Designing a minibinder for the transcription factor YdeB

An exposed strand edge poses a mixed chemical problem: its backbone offers hydrogen bonds in a fixed geometry, while the side chains around it range from greasy to charged. Such is this site on YdeB, a putative transcription factor from Clostridium saccharobutylicum. The structures here, and every verdict on whether a change helps, harms or preserves binding, come from computation rather than measurement.

The target sequence is: MFSIGDKVVYPMQGIGIVEKIEDKVFSGKNKEYIIIKIFSNNLEIMIPSDKISNSNLRMISDNSTLDDILSSLNNMNNNSESLSSKERYQYNANKFKSGSLKDSAEVVYDLMLMNKEKALNTSEKQLYNIAHKFLVDEVSLIKDITESEATNFLHLDLN

The 64-residue starting binder is: GSDDIIMIIMMVAKMLKKMKKQGNSATPVIIIDDDGGNVAVYNYDDDGDNDDELRELRLALKRI

Predicted structure:
């Protein structure tokens, strides 16, 4: 499934790379581990290969998947509009934890819409900032463009 | 669950960023343990020993 050198996304940590795949003895058990290194902080995460399918670790998305996600945002069912501001924040924060590109894009879009109605509070802005940065970083890699170019391409700024 | 592991790794990453600003140069490794969904934290750098802060973090995380 994953190969050394693959660019990946780990939920809440952002973009990393598969550094190694090797057998390790841990707690008396010999298992194969996938070892990823997170670009932003150099954190290494070792995941047993047999738990990979149950993890939210994923490959960087391809261009067609990104384009489909972005085109779908205008048709997004926004059931979150019926929630209180606190509930809507919690909904978006929980959604962002999945690590999927679609969920991250939808979280950024909803927070942008919330900001148009009323300026985001500190917690909401912090969530927007991290989700938007992860989205920009992935778009930059998918399209092989700069962060500035990816930000302009997305058009998901708060203003 | 996997949500718990993701949140633990977030907490570890935040604590290690704080340690880095205080002059600690540890490069942490997080190992996801198969048997209970546990997370173990190791320090690769320097002498191969865990710092006191990393040891305390591990103790705090054993309950998850």

The binder's first strand pairs with the backbone of target E44 and M46, while its first helix lies against target Y10, P11, M12, Q13 and I45. In the loop after the strand, binder D34 and D35 form salt bridges with target K31 and K29, respectively. Each variant is made from, and compared with, the best design so far, which I call the template.

I9S+D35F is predicted to weaken binding greatly, and the variant cannot be placed reliably on the target. In the template, binder I9 rests against target Y10, Q13 and I45. A small, polar serine would cover that patch poorly, and phenylalanine cannot replace the salt bridge from D35 to target K29. Either loss could be responsible.

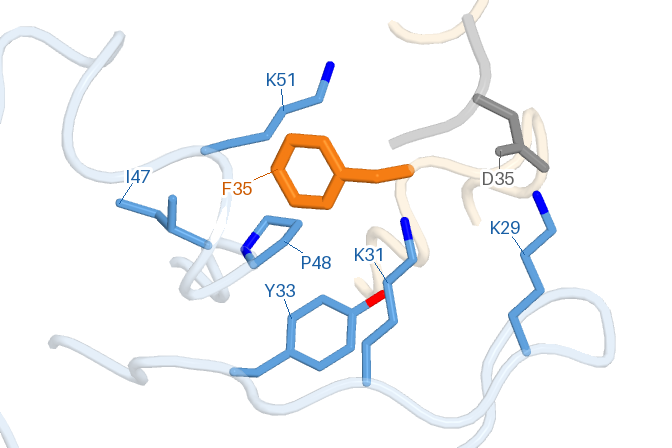
D35F laid onto the template's pose, with the old side chain gray, the new one orange, and target residues including K29, K31 and K51 blue. Throughout, dashed lines are the polar contacts of just the one model drawn; the text counts only contacts that most of the models share.

I9F+Y42I reduces predicted binding, again without a dependable model of the complex. Phenylalanine keeps binder position 9 hydrophobic, but its ring may fit poorly between target Y10 and I45. On the second strand, Y42I removes an aromatic partner of target F26. The two effects cannot be separated.

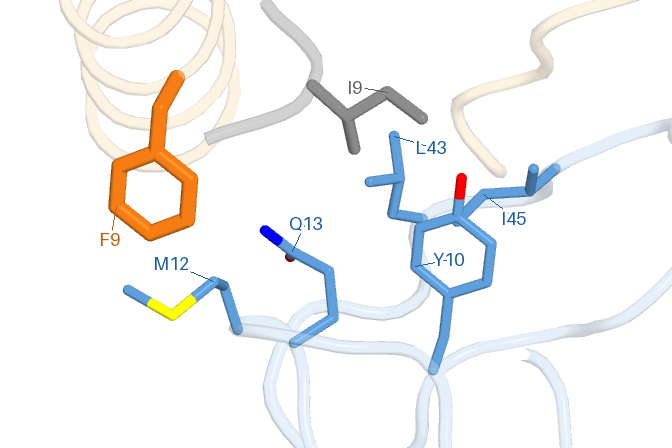
I9F superimposed on the template's pose, near target Y10, Q13 and I45.

P28A+I30V is predicted to strengthen binding and becomes the template. Both strand residues give up contact with target L43 but keep their backbone pairing, and A28 adds a backbone hydrogen bond with target N42. Alanine has the amide hydrogen that proline lacks, which plausibly lets the pairing extend. Binder A26 also bonds to target N42, and binder L16 settles against N42 and L43. These gains apparently outweigh the losses, which include binder M7 against target K97 and binder Y42 against target F26.

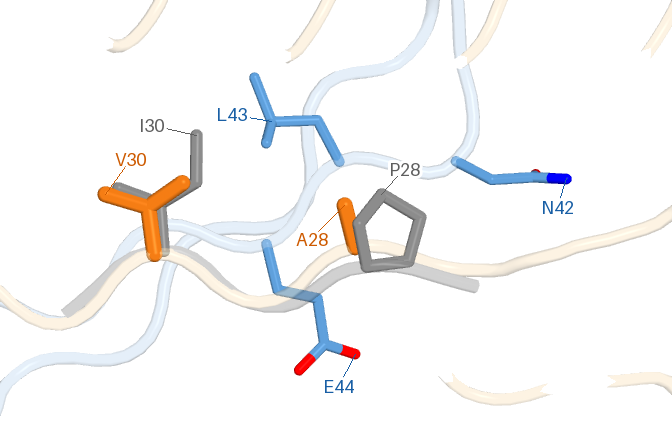
P28A and I30V beside target N42, L43 and E44.

With I9V+M10D, predicted binding is essentially unchanged, so the template stays. In the helix, valine reaches the same target residues as isoleucine, and aspartate keeps methionine's contact with target M12 while adding a hydrogen bond to target Q13. Both substitutions may be neutral, or the new bond may offset a smaller hydrophobic surface.

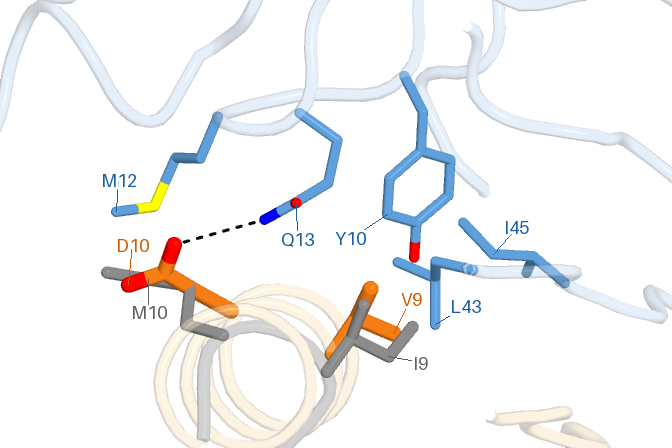
I9V and M10D with target Y10, M12, Q13 and I45.

V29T+D33R is computed to be strongly unfavorable. In the template these strand positions lie against target M46 and F26, respectively, and the substitutions add a hydroxyl at one and reverse the charge at the other. No trustworthy arrangement emerges for the variant, so there are no new contacts to explain the result.

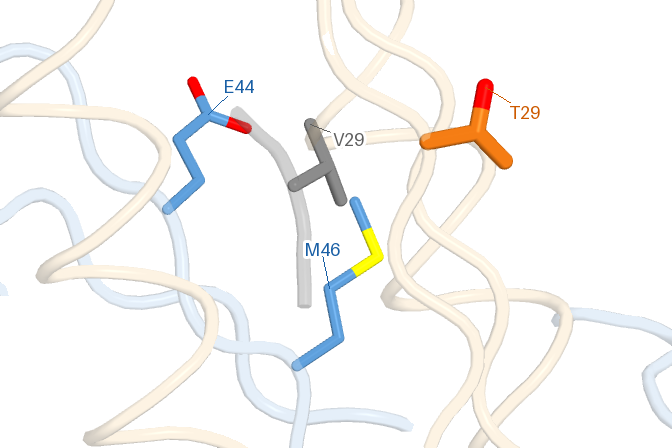
V29T overlaid on the template's pose, beside target E44 and M46.

S2N+A26N improves predicted binding, and both substitutions are carried forward. At the start of the binder's helix, serine only grazes target N54 and N56, whereas the longer asparagine hydrogen-bonds to the backbone of N54 and rests against S55. Binder loop residue 26 keeps its backbone bond to target N42. The contacts point to position 2, although it is not tested alone.

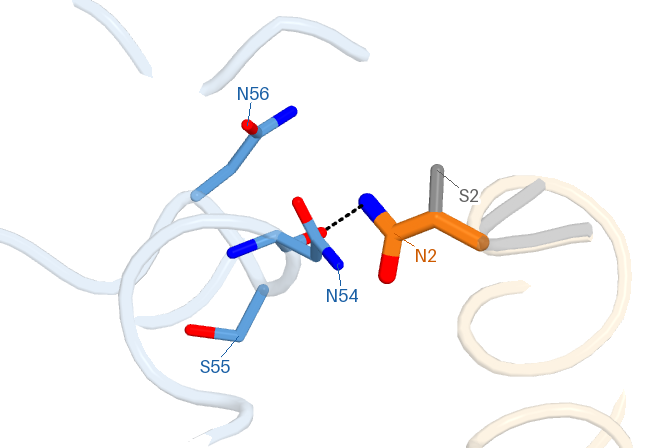
S2N next to target N54, S55 and N56.

I9V+D33R is predicted to weaken binding sharply, leaving the binder's placement uncertain. It trims the side chain facing target Y10 and I45 and replaces the aspartate beside target F26. Valine was tolerated alongside M10D, but that does not prove arginine is at fault, since a substitution's effect can depend on its partner.

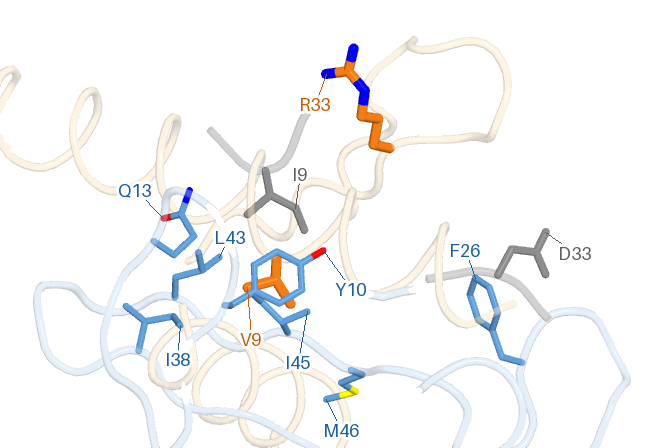
I9V and D33R laid onto the template's pose, with target Y10, Q13, F26 and I45.

D33R+G37V is computed to be favorable and gives the new template. Arginine trades contact with target F26 for a hydrogen bond to target S27, while V37, on the second strand, has no lasting contact with the target. Binder I31, I32 and D34 each lose some packing. Given the earlier results with D33R, the new bond seems an incomplete explanation. Valine favors strands far more than glycine does and may steady the binder's own sheet.

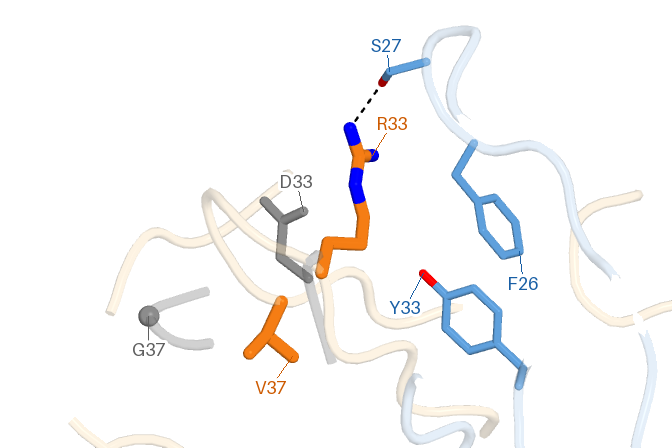
D33R and G37V, shown with target F26, S27 and Y33.

I9M+M10W greatly reduces predicted binding. Methionine retains the neighbors of I9 and adds a backbone hydrogen bond to target Q13, and tryptophan touches target I130 as well as M12. These contacts do not explain the loss. A flexible methionine or a bulky indole may carry a cost that the added contact does not repay.

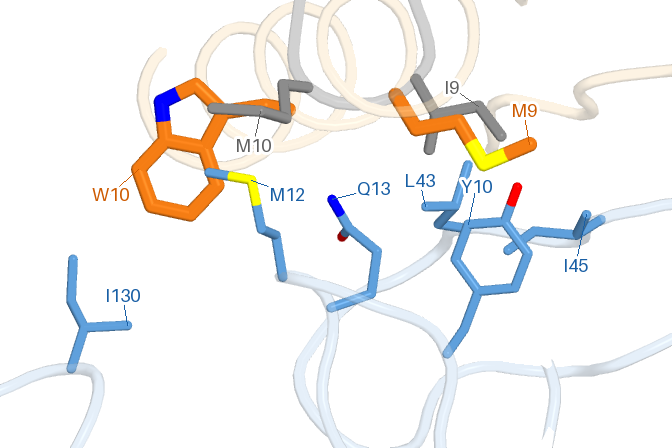
I9M and M10W among target Y10, M12, Q13, I45 and I130.

V29L+D49E is predicted to weaken binding. Leucine lies against target E44 and M46 just as valine does, and binder loop position 49 stays out of the interface. The contacts offer no clear cause, though giving up a beta-branched residue may make the pairing strand less stable.

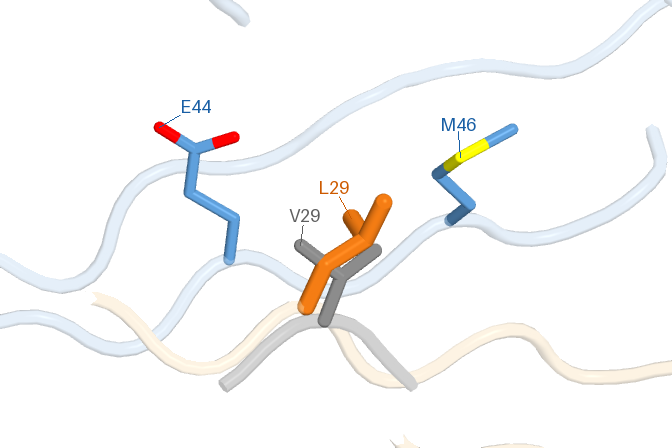
V29L opposite target E44 and M46.

M10T+D34Y is computed to be highly unfavorable, and its bound geometry is unresolved. In the template, binder D34 forms salt bridges with target K29 and K31, despite sitting near target D50. Tyrosine removes the charge that suits those lysines, while threonine shortens the side chain against target M12. Both could contribute.

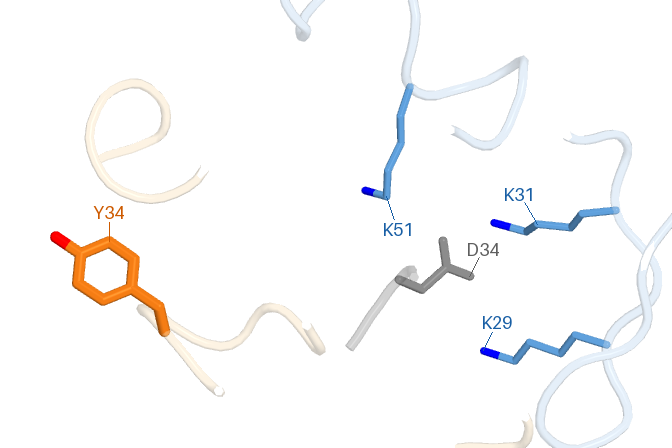
D34Y superimposed on the template's pose, near target K29, K31 and K51.

With R33Y+L54I, predicted binding is reduced. Tyrosine gains contact with target F26 but loses arginine's hydrogen bond to target S27. That may be a poor exchange, or L54I, in the second helix and without steady target contact, may disturb the binder's fold.

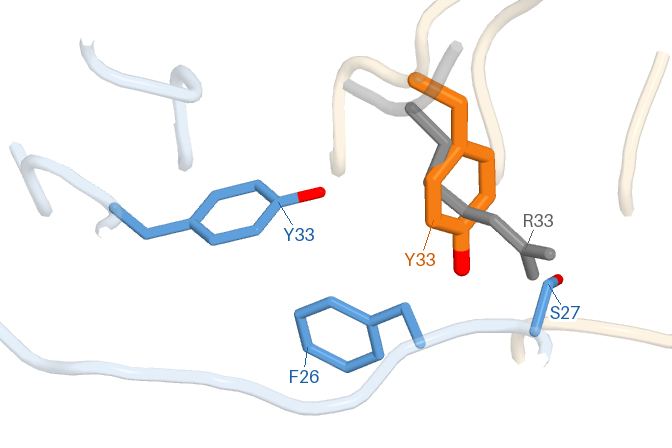
R33Y beside target F26, S27 and Y33.

N2T+I32W is predicted to weaken binding substantially. Threonine keeps the hydrogen bond to target N54 but loses contact with S55. Tryptophan preserves the strand's backbone bonds and spreads beyond target P48 to I47, K51 and S55. So large a ring may crowd this corner, although the contacts alone do not account for the size of the drop.

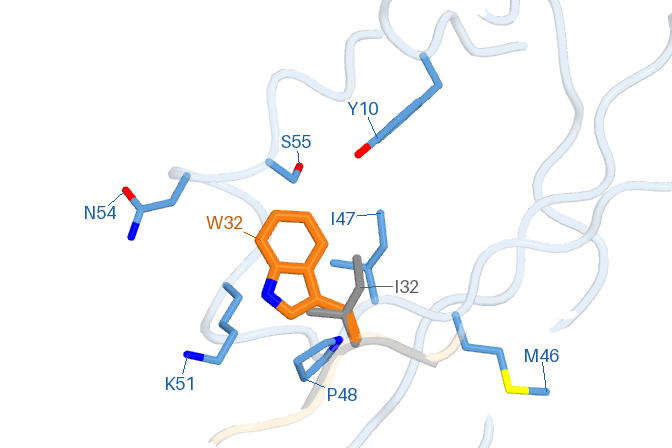
I32W with target I47, P48, K51 and S55.

A13N+E53L is computed to be unfavorable. Binder A13 only brushes target Q13 and N41, and asparagine makes a hydrogen bond to N41. That bond may not repay the cost of stripping water from an amide and losing a good helix former. E53L makes no steady target contact, but could matter by removing a charge from the second helix.

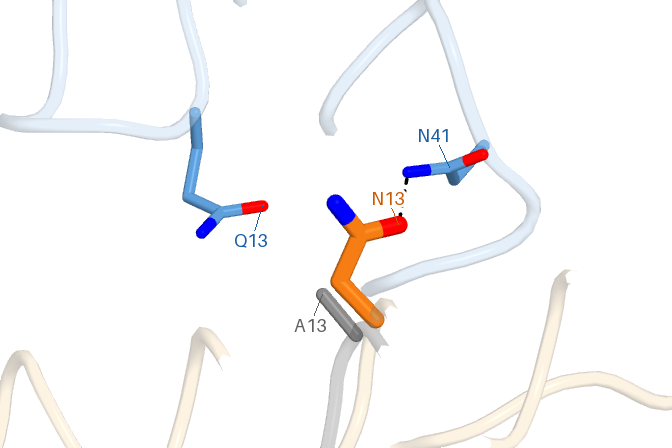
A13N near target Q13 and N41.

V29K+R33N leaves predicted binding about the same and is not kept. Lysine stays against target E44 but loses M46, and asparagine gives up the bond to target S27, merely skimming target Y33 and K51. This suggests that the arginine's hydrogen bond is dispensable, unless a positive charge near target E44 compensates.

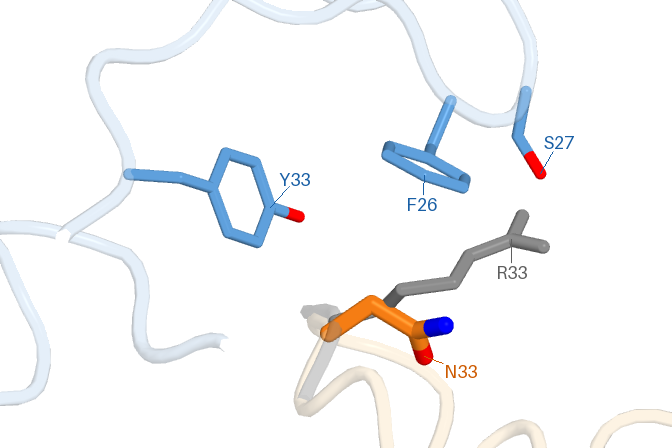
R33N with target F26, S27 and Y33.

I5L+I31K sharply reduces predicted binding, with no reliable placement of the binder. Binder I5 hardly reaches target Y10, and leucine is a conservative replacement. Binder I31, however, sits against target F26 and M46, a hydrophobic surface ill suited to a charge. The lysine is therefore the likelier cause.

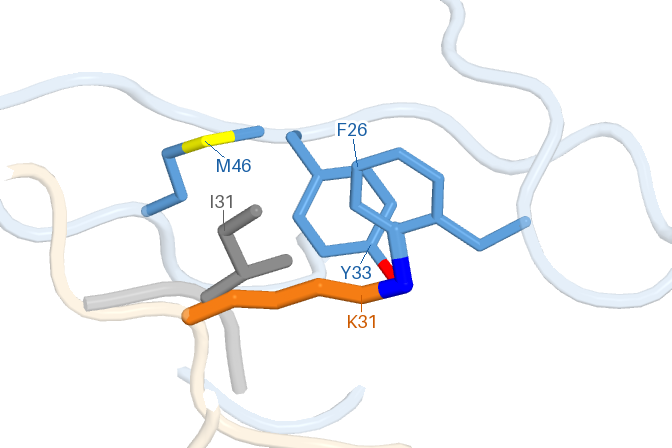
I31K overlaid on the template's pose, among target F26, Y33 and M46.

M10D+V29T is predicted to strengthen binding, and the pair joins the template. Aspartate again stays against target M12 and hydrogen-bonds to Q13. Threonine keeps valine's branched shape and its contacts with target E44 and M46, while adding a hydrogen bond to E44. Gaining polar bonds without losing packing probably explains the benefit. Each substitution appeared earlier in a pair that brought no gain, so a pair's outcome need not hold for its members.

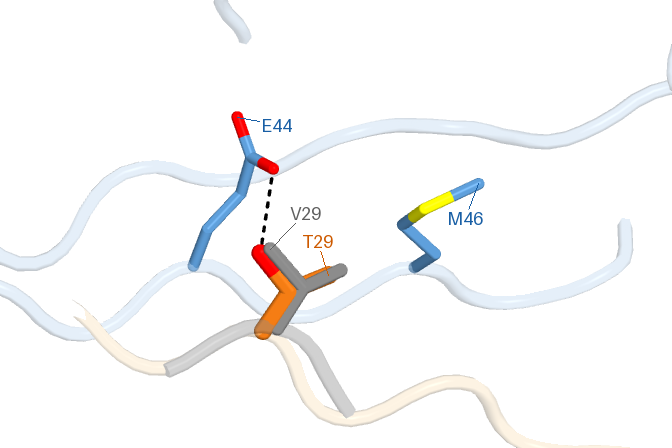
V29T alongside target E44 and M46.

With M7E+N26V, predicted binding is effectively unchanged, and the template is retained. Glutamate exchanges methionine's packing against target M12 and K97 for a salt bridge with K97, perhaps an even trade. Valine keeps the bond to target N42, as expected for an interaction made through the binder's backbone.

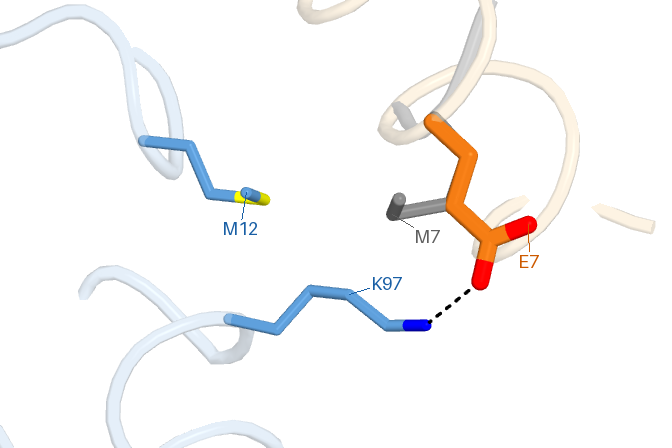
M7E near target M12 and K97.

The best design overall carries S2N+M10D+A26N+P28A+V29T+I30V+D33R+G37V. Its predicted binding is greatly improved over the start, and its interface is modelled with confidence.

Its sequence is: GNDDIIMIIDMVAKMLKKMKKQGNSNTATVIIRDDGVNVAVYNYDDDGDNDDELRELRLALKRI

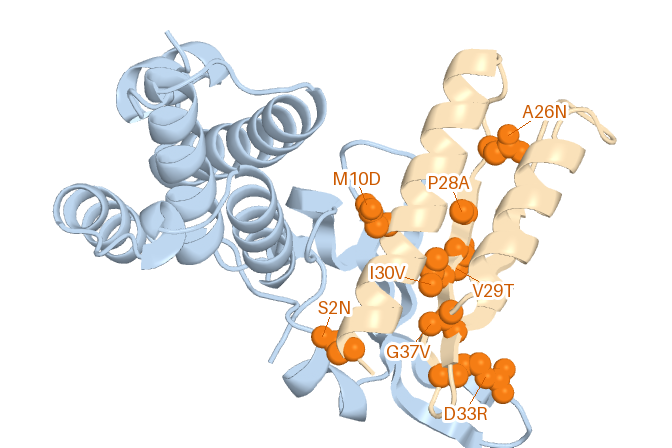
The whole final complex, with the target pale blue, the binder pale orange, and side chains that differ from the start as orange spheres.

The predictions favor a binder whose strand, at positions 28, 30 and 32, pairs with the backbone of target N42, E44 and M46. Alanine at 28 with valine at 30 is preferred to proline with isoleucine. Around that strand they favor medium-sized hydrophobic side chains: binder I9 against target Y10 and I45, binder I31 against target F26 and M46, and binder I32 against target P48. Polar residues seem most useful where they add a hydrogen bond while still packing, as binder N2, D10 and T29 do at target N54, Q13 and E44. An acid at binder position 34 complements target K29 and K31. Binder positions 7, 26 and 33 appear more adaptable, though arginine at 33 is favored only in the variant that also brings valine at 37.

Because the substitutions come in pairs, the cautions are inferences too. The predictions argue against serine, phenylalanine or methionine at binder position 9, tryptophan at 10 or 32, lysine at 31, and aromatic replacements for the loop aspartates at 34 and 35. They favor side chains that match the local shape and polarity over those that simply touch more of the target.